# Designing a minibinder for the edge of TsaE

The binder covers a surface formed by the N-terminal stretch and C-terminal tail of TsaE, a tRNA threonylcarbamoyladenosine biosynthesis protein from unclassified Pelagibacteraceae. The fourth strand of the 87-residue binder pairs with a target strand, flanked by contacts from the binder's first helix.

Target sequence: MPIATKSSKIDISKEIITQKIAEKIASKVSKNTTLLFYGNIGVGKTTFIRYLINYLQTKNGLETTEIPSPTFNIINEYEINSLIVRHFDLYRIKDKKELNNLGINENLEDYARLIEWPEILGKNIESTFKLKFEYDEKLENRYLIISNNIDFDFNEFEKI

Starting binder: NLEALFALALEAVEFLVEVFAGKSRDDSLSFDLEAPAPEGRRLRLRLEMTPNENGNVDTRVEVTLIRPDGTTISEIWEWEDLPPDDQ

The predicted pose of the binder on its target:
Amino acid sequence: MPIATKSSKIDISKEIITQKIAEKIASKVSKNTTLLFYGNIGVGKTTFIRYLINYLQTKNGLETTEIPSPTFNIINEYEINSLIVRHFDLYRIKDKKELNNLGINENLEDYARLIEWPEILGKNIESTFKLKFEYDEKLENRYLIISNNIDFDFNEFEKI
Amino acid sequence: NLEALFALALEAVEFLVEVFAGKSRDDSLSFDLEAPAPEGRRLRLRLEMTPNENGNVDTRVEVTLIRPDGTTISEIWEWEDLPPDDQ
Repeated sequence: MPIATKSSKIDISKEIITQKIAEKIASKVSKNTTLLFYGNIGVGKTTFIRYLINYLQTKNGLETTEIPSPTFNIINEYEINSLIVRHFDLYRIKDKKELNNLGINENLEDYARLIEWPEILGKNIESTFKLKFEYDEKLENRYLIISNNIDFDFNEFEKI
Repeated sequence: NLEALFALALEAVEFLVEVFAGKSRDDSLSFDLEAPAPEGRRLRLRLEMTPNENGNVDTRVEVTLIRPDGTTISEIWEWEDLPPDDQ
């Protein structure tokens, strides 16, 4: 076969599935990791990120904290032993000059980036995973599409 | 296991793509097959081959595991092929 793009589409209508995926992805988060979160308001991006960061905190012997959306302050930072996790929400960013002032692309070897509303960064930003959240037409069922997921192991989800 | 089921489905896709490569040049082709799988699950294979503006064929394969409770997980592969040489 020629070179193919691979993605996975997962029914996340049950909240426990969202949590399990978030915790699985959390296990792959390290310095220089970039996760991009796409999807409309209210689709569950921040909830996923909360599960992810709280899992990292628990696995590292830390108490969990509140993980609010950084919609107004743009960046929240979490120190997890030797790992710095920065949670960005770019919804309110209007032009690229504001991006440069954030330093979002600087010193990537020092932290992981979890980025909501990444559209202003452009189509070609390099990322570890792209996560797209969608509702169906009835707004009852949710799906998560994960791109660039060659190492993602789905066997753990057979039993859910 | 799930990877083995997906691998078998992909082998079937390669055969179908080879058999229908020339025909897909002129018209879109689609296949949608579903079969039982162990432990009350079902496996669904969707193959779509669509002529594109480059003179090639866009191919999309979706293999879906359908659990007994109706929830799904799918793997999706997409690529562009050249048309057959005998044109």

All structures and effects here come from computer prediction, and none has been confirmed by experiment. Each mutant is compared with the parent, the best design so far. Edited positions always belong to the binder.

## The paired strand and its surroundings

What follows from R to Q at position 46, a second-strand site with no lasting target contact?

Result: The edit is predicted to be harmless. Q46 also stays clear of the target, which probably explains the tie.

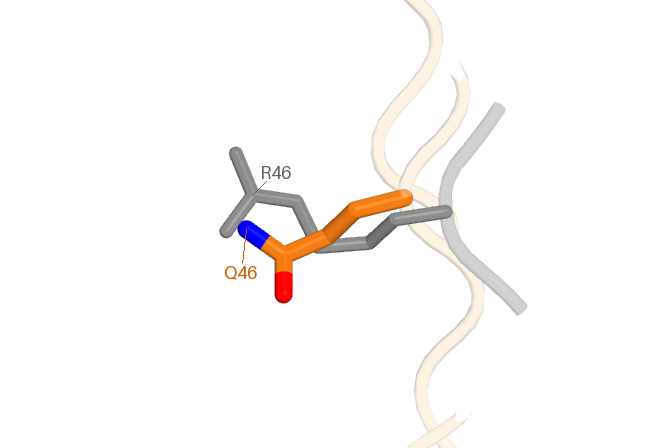
R to Q at position 46, with no target residue near enough to draw; close-ups show old side chains gray, new ones orange and target residues blue. Here and below, any dashes link polar atoms that lie close in one sampled model; the description keeps to bonds found in a majority of the models.

E75 forms a salt bridge with target K6 and rests against target F154. How does E to I at position 75 fare?

Result: Computed binding goes down, and the binder's placement becomes uncertain. This site may need a polar side chain.

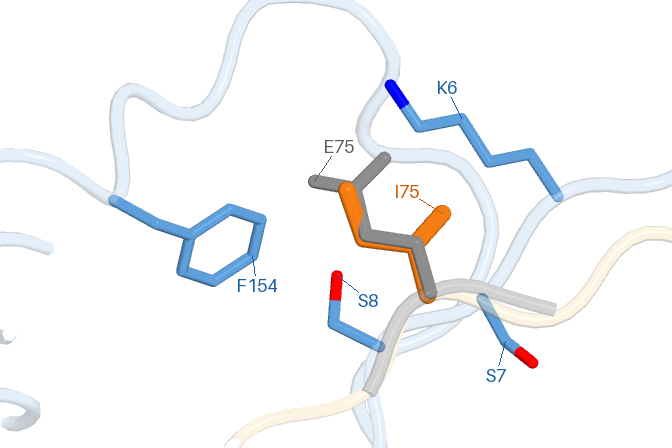
E to I at position 75, with target K6, S7, S8 and F154.

L2 touches target F154 and E158, E3 grazes target N155, and D81 meets target P2. What if L to Q at position 2, E to H at position 3 and D to N at position 81 are combined?

Result: Predicted affinity holds steady. Q2 retains only E158, and H3 and N81 make no stable contact. Binder W79 and L82 gain contacts with target P2, perhaps compensating.

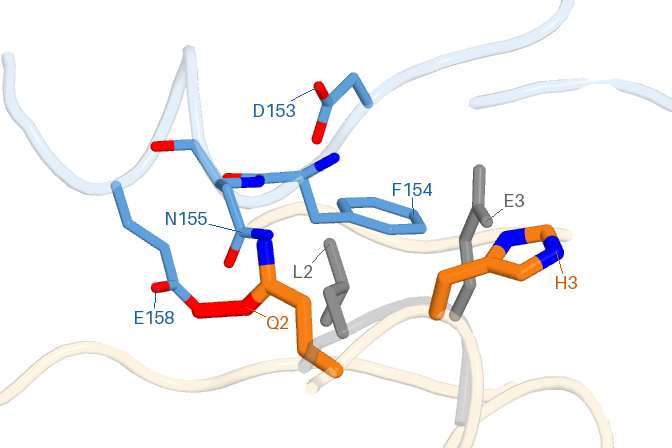
L to Q at position 2 and E to H at position 3, with target D153, F154, N155 and E158.

I73 lies against target I10 and F154, I76 pairs with the backbone of target S7, and D81 touches target P2. What comes of I to T at position 73, I to M at position 76 and D to E at position 81?

Result: The mutant underperforms in silico, with no reliable docking. Less hydrophobic contact or a less stable strand could be responsible, but no edit can be singled out.

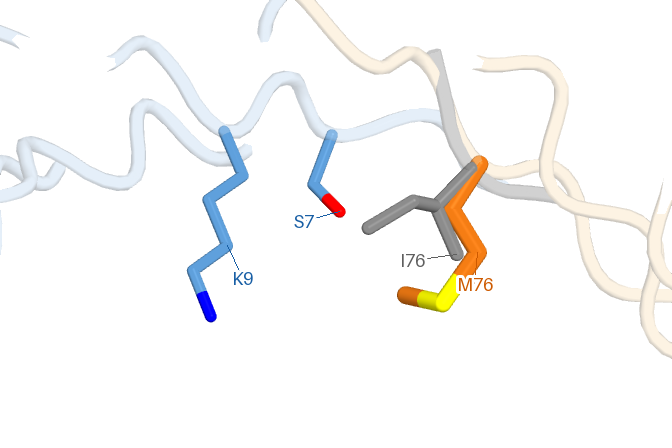
I to M at position 76, with target S7 and K9.

E80 only brushes target P2. Does E to D at position 80 matter?

Result: Computed binding is about unchanged. D80 loses that marginal contact, and a few others appear elsewhere, so the site seems peripheral.

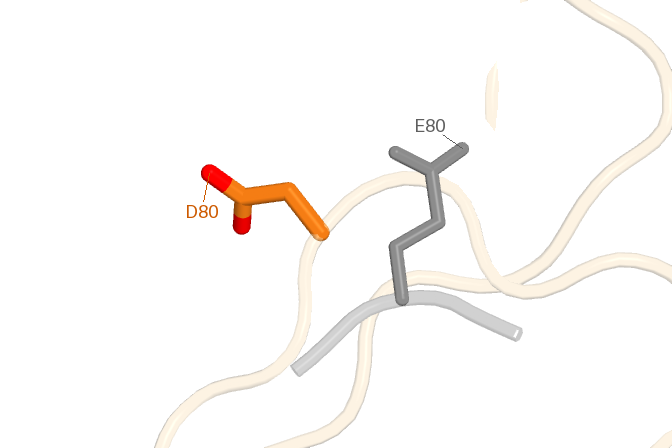
E to D at position 80, with no target residue in drawing range.

I73 touches target I10 and F154, while S74 and E78 pair with the backbones of target K9 and T5. How do I to A at position 73, S to L at position 74 and E to R at position 78 fare together?

Result: Predicted affinity falls sharply, and no trustworthy arrangement emerges. Alanine may leave a hydrophobic gap, though either other edit could contribute.

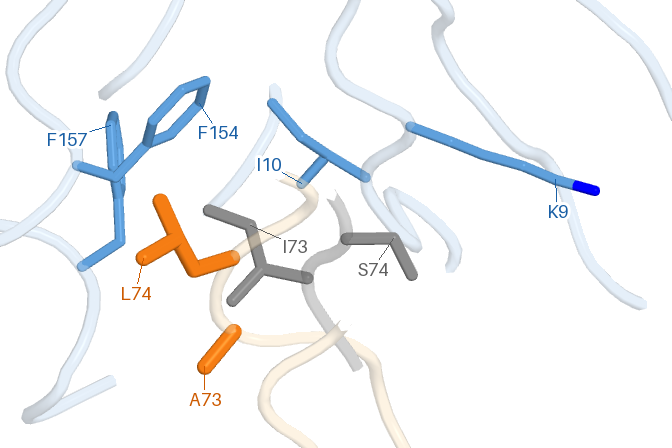
I to A at position 73 and S to L at position 74, overlaid on the parent's pose, with target K9, I10, F154 and F157.

Loop residue D69 forms a salt bridge with target K14. What does D to H at position 69 do?

Result: It is predicted to be harmless. The bridge disappears, as do binder L2 and R67 contacts with the target's tail. Water may already screen this charge pair, limiting its value.

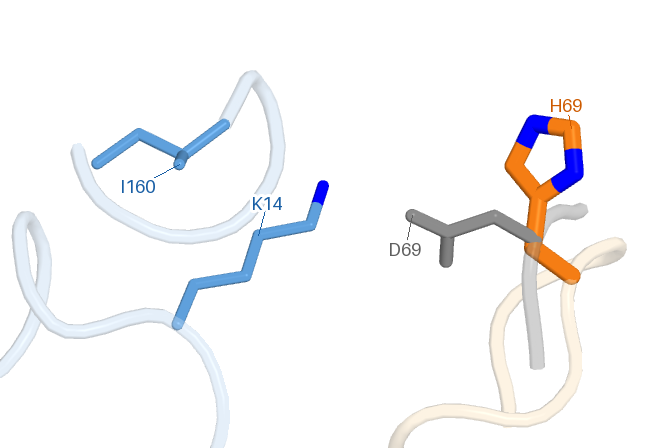
D to H at position 69, with target K14 and I160.

I73 sits against target I10 and F154. What about I to L at position 73?

Result: The mutant scores level with the parent. L73 keeps I10 but loses F154, suggesting that a similarly sized hydrophobic side chain suffices.

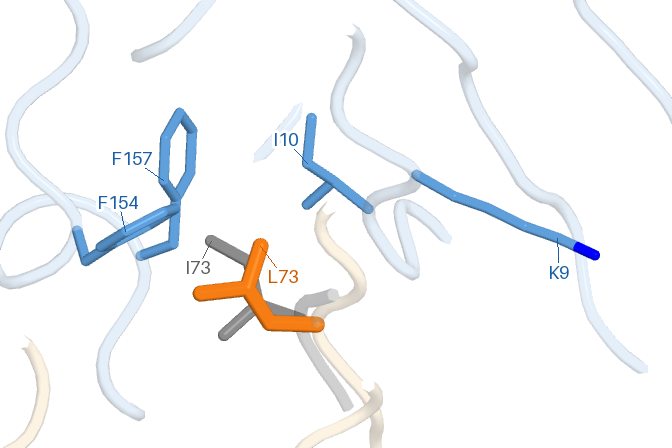
I to L at position 73, with target K9, I10, F154 and F157.

## Around the target's N-terminus

D81 touches target P2. What is the effect of D to N at position 81 alone?

Result: Computed binding goes up, and this mutant becomes the parent. N81 has no persistent target contact, but binder V17 and E18 now reach target M1, and I76 reaches target K9. E75 loses its salt bridge and L2 a backbone hydrogen bond. The benefit appears indirect; the accompanying edits may have masked it earlier.

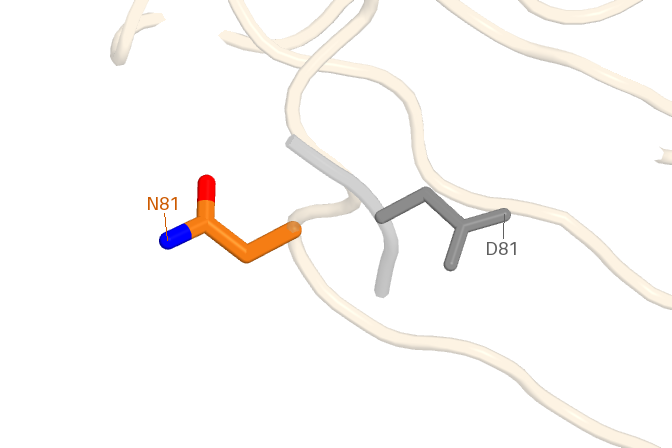
D to N at position 81, with the old binder overlaid on the new pose and no target residue near enough to draw.

W79 covers target P2 and A4 and hydrogen-bonds to the P2 backbone. How does W to V at position 79 compare?

Result: The edit is predicted to be harmful. V79 keeps only A4, and binder V17 and E18 leave target M1, although E80 gains a backbone bond to target I3. Valine lacks the broad ring and NH donor that probably hold this segment.

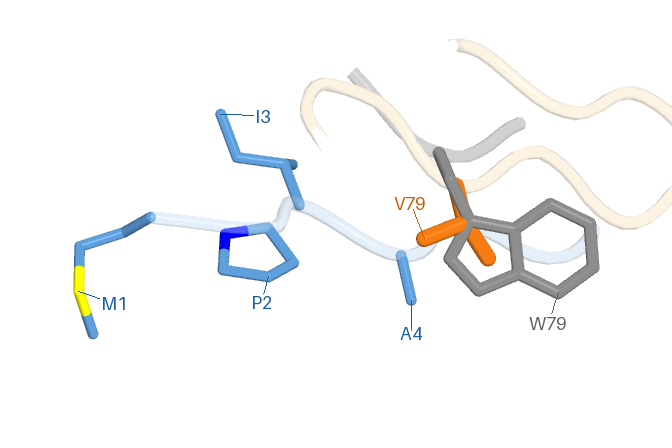
W to V at position 79, with target M1, P2, I3 and A4.

V17 touches target M1, V63 has no regular target contact, and W79 holds target P2 and A4. What follows from V to P at position 17, V to L at position 63 and W to I at position 79?

Result: The mutant scores below the parent. P17 loses M1, L63 grazes target F154, and I79 only skims target P2 to A4. Losing the ring fits the valine result, but proline may also disturb the helix.

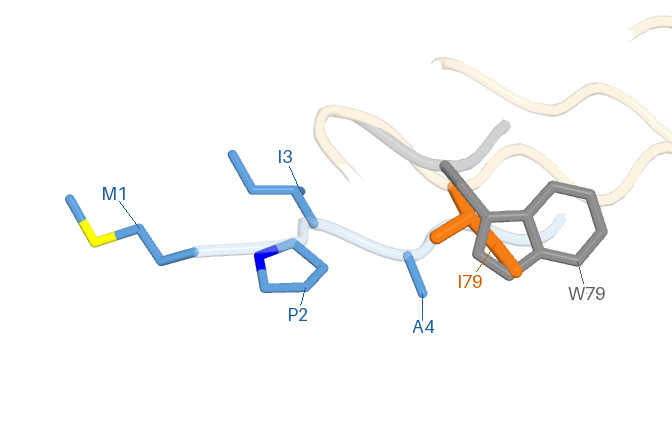
W to I at position 79, with target M1, P2, I3 and A4.

## The strand and the neighbouring helix

I76 pairs with the backbone of target S7 and leans on target K9. What does I to N at position 76 bring?

Result: Predicted affinity falls, and the docking is no longer dependable. Backbone pairing needs no particular side chain, so the likely loss is isoleucine's strong strand preference or its nonpolar contact.

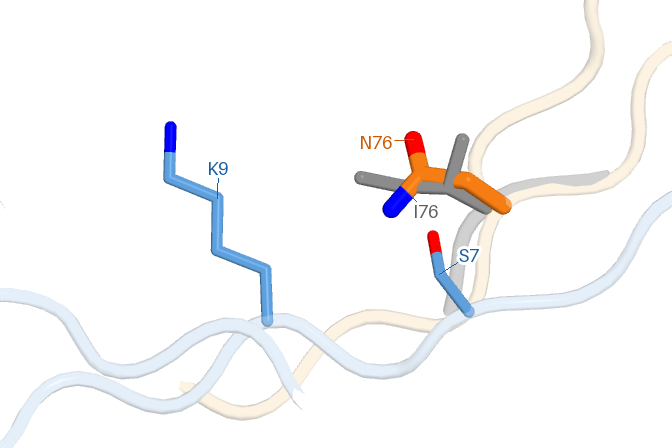
I to N at position 76, with target S7 and K9.

E14 lightly touches target M1. Does E to D at position 14 change anything?

Result: The two designs tie in silico. D14 keeps the faint contact, while gains and losses elsewhere seem to balance.

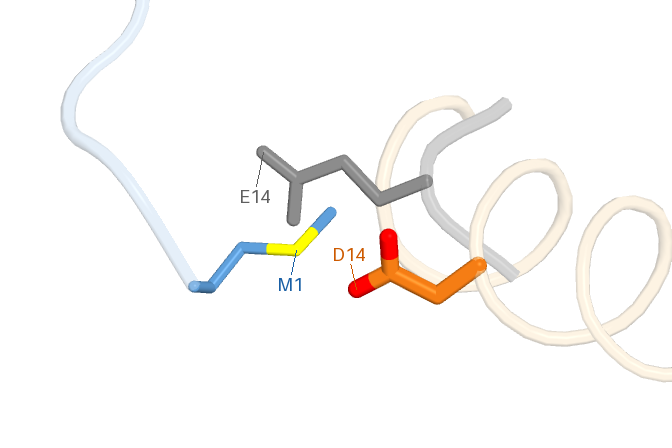
E to D at position 14, with target M1.

In this parent, E75 hydrogen-bonds to target S8 and touches target F154. How does E to R at position 75 fare?

Result: Predicted affinity rises, and the edit is carried forward. R75 keeps the S8 bond and lies along target K6 despite their like charges, while binder N1 and L2 gain contacts with the target's tail. With isoleucine's result, this suggests that a long, hydrogen-bonding side chain matters more than negative charge.

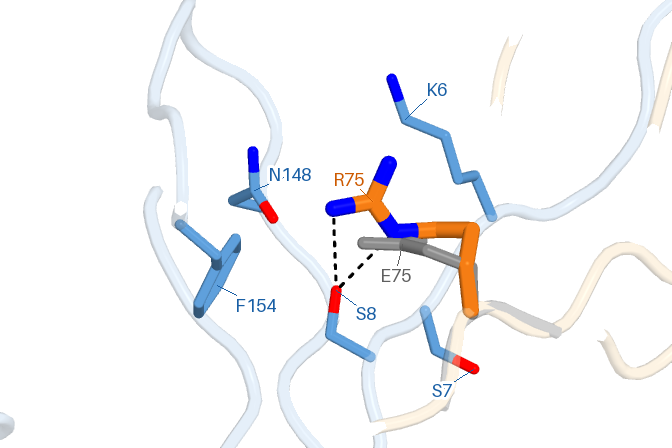
E to R at position 75, with target K6, S7, S8, N148 and F154.

L10 and F15 make no sustained target contact, and T71 touches target D11. What comes of L to F at position 10, F to P at position 15 and T to I at position 71?

Result: The mutant outperforms the parent in silico and replaces it. F10 and P15 stay off the target, I71 reaches target D11, K14 and I17, and I73 shifts from target F154 to F157. Wider nonpolar contact at position 71 is a plausible cause, but no mutant isolates it.

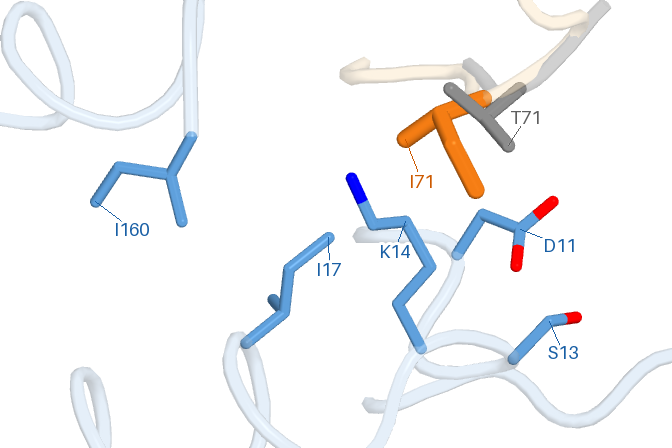
T to I at position 71, with target D11, S13, K14, I17 and I160.

L5 has no consistent target contact. What about L to R at position 5?

Result: Computed binding stays about the same, so the parent stands. R5 just reaches target E158, apparently too loosely to help.

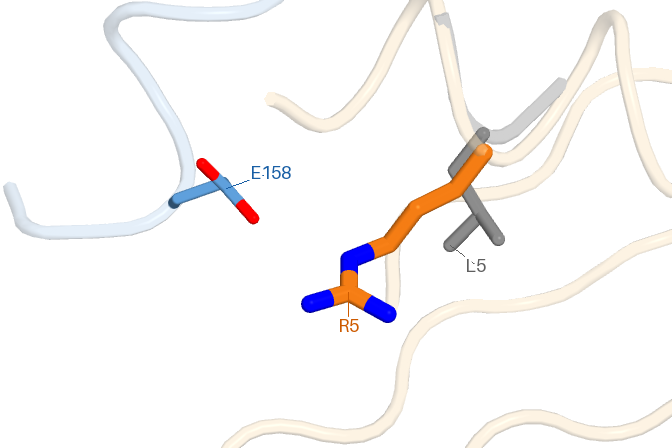
L to R at position 5, with target E158.

## What the target wants

The best design carries N81, R75, F10, P15 and I71. It scores far above the start, with a confidently predicted interface.

Final binder: NLEALFALAFEAVEPLVEVFAGKSRDDSLSFDLEAPAPEGRRLRLRLEMTPNENGNVDTRVEVTLIRPDGITISRIWEWENLPPDDQ

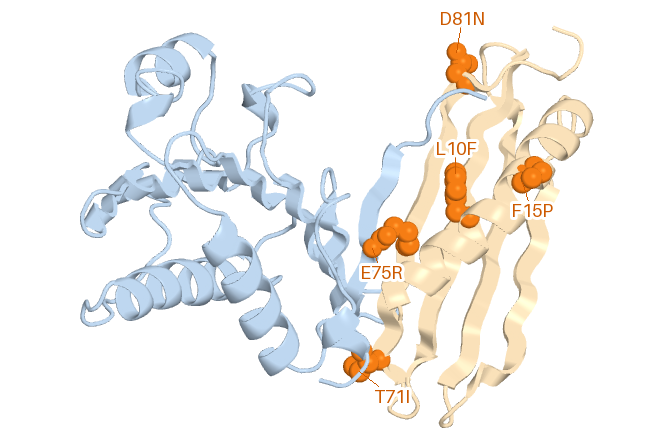
The final complex, with the target pale blue, the binder pale orange and side chains that differ from the start as orange spheres.

The predictions favor a strand whose positions 72, 74, 76 and 78 pair with the backbones of target D11, K9, S7 and T5. Along it, they favor isoleucine or leucine at 73 against target I10, arginine at 75 beside target S8, isoleucine at 76, and tryptophan at 79 over the target's N-terminus. Neutral asparagine is preferred to aspartate at 81, and isoleucine at 71 is promising, though untested alone. Binder L2, E3, R41 and R67 hold the target's tail in the final model, while positions 5, 14, 46, 69 and 80 tolerate the edits tried.

The predictions argue against isoleucine at 75, asparagine at 76 and small aliphatic side chains at 79. Shrinking position 73 is also suspect, although it was only tried alongside other edits.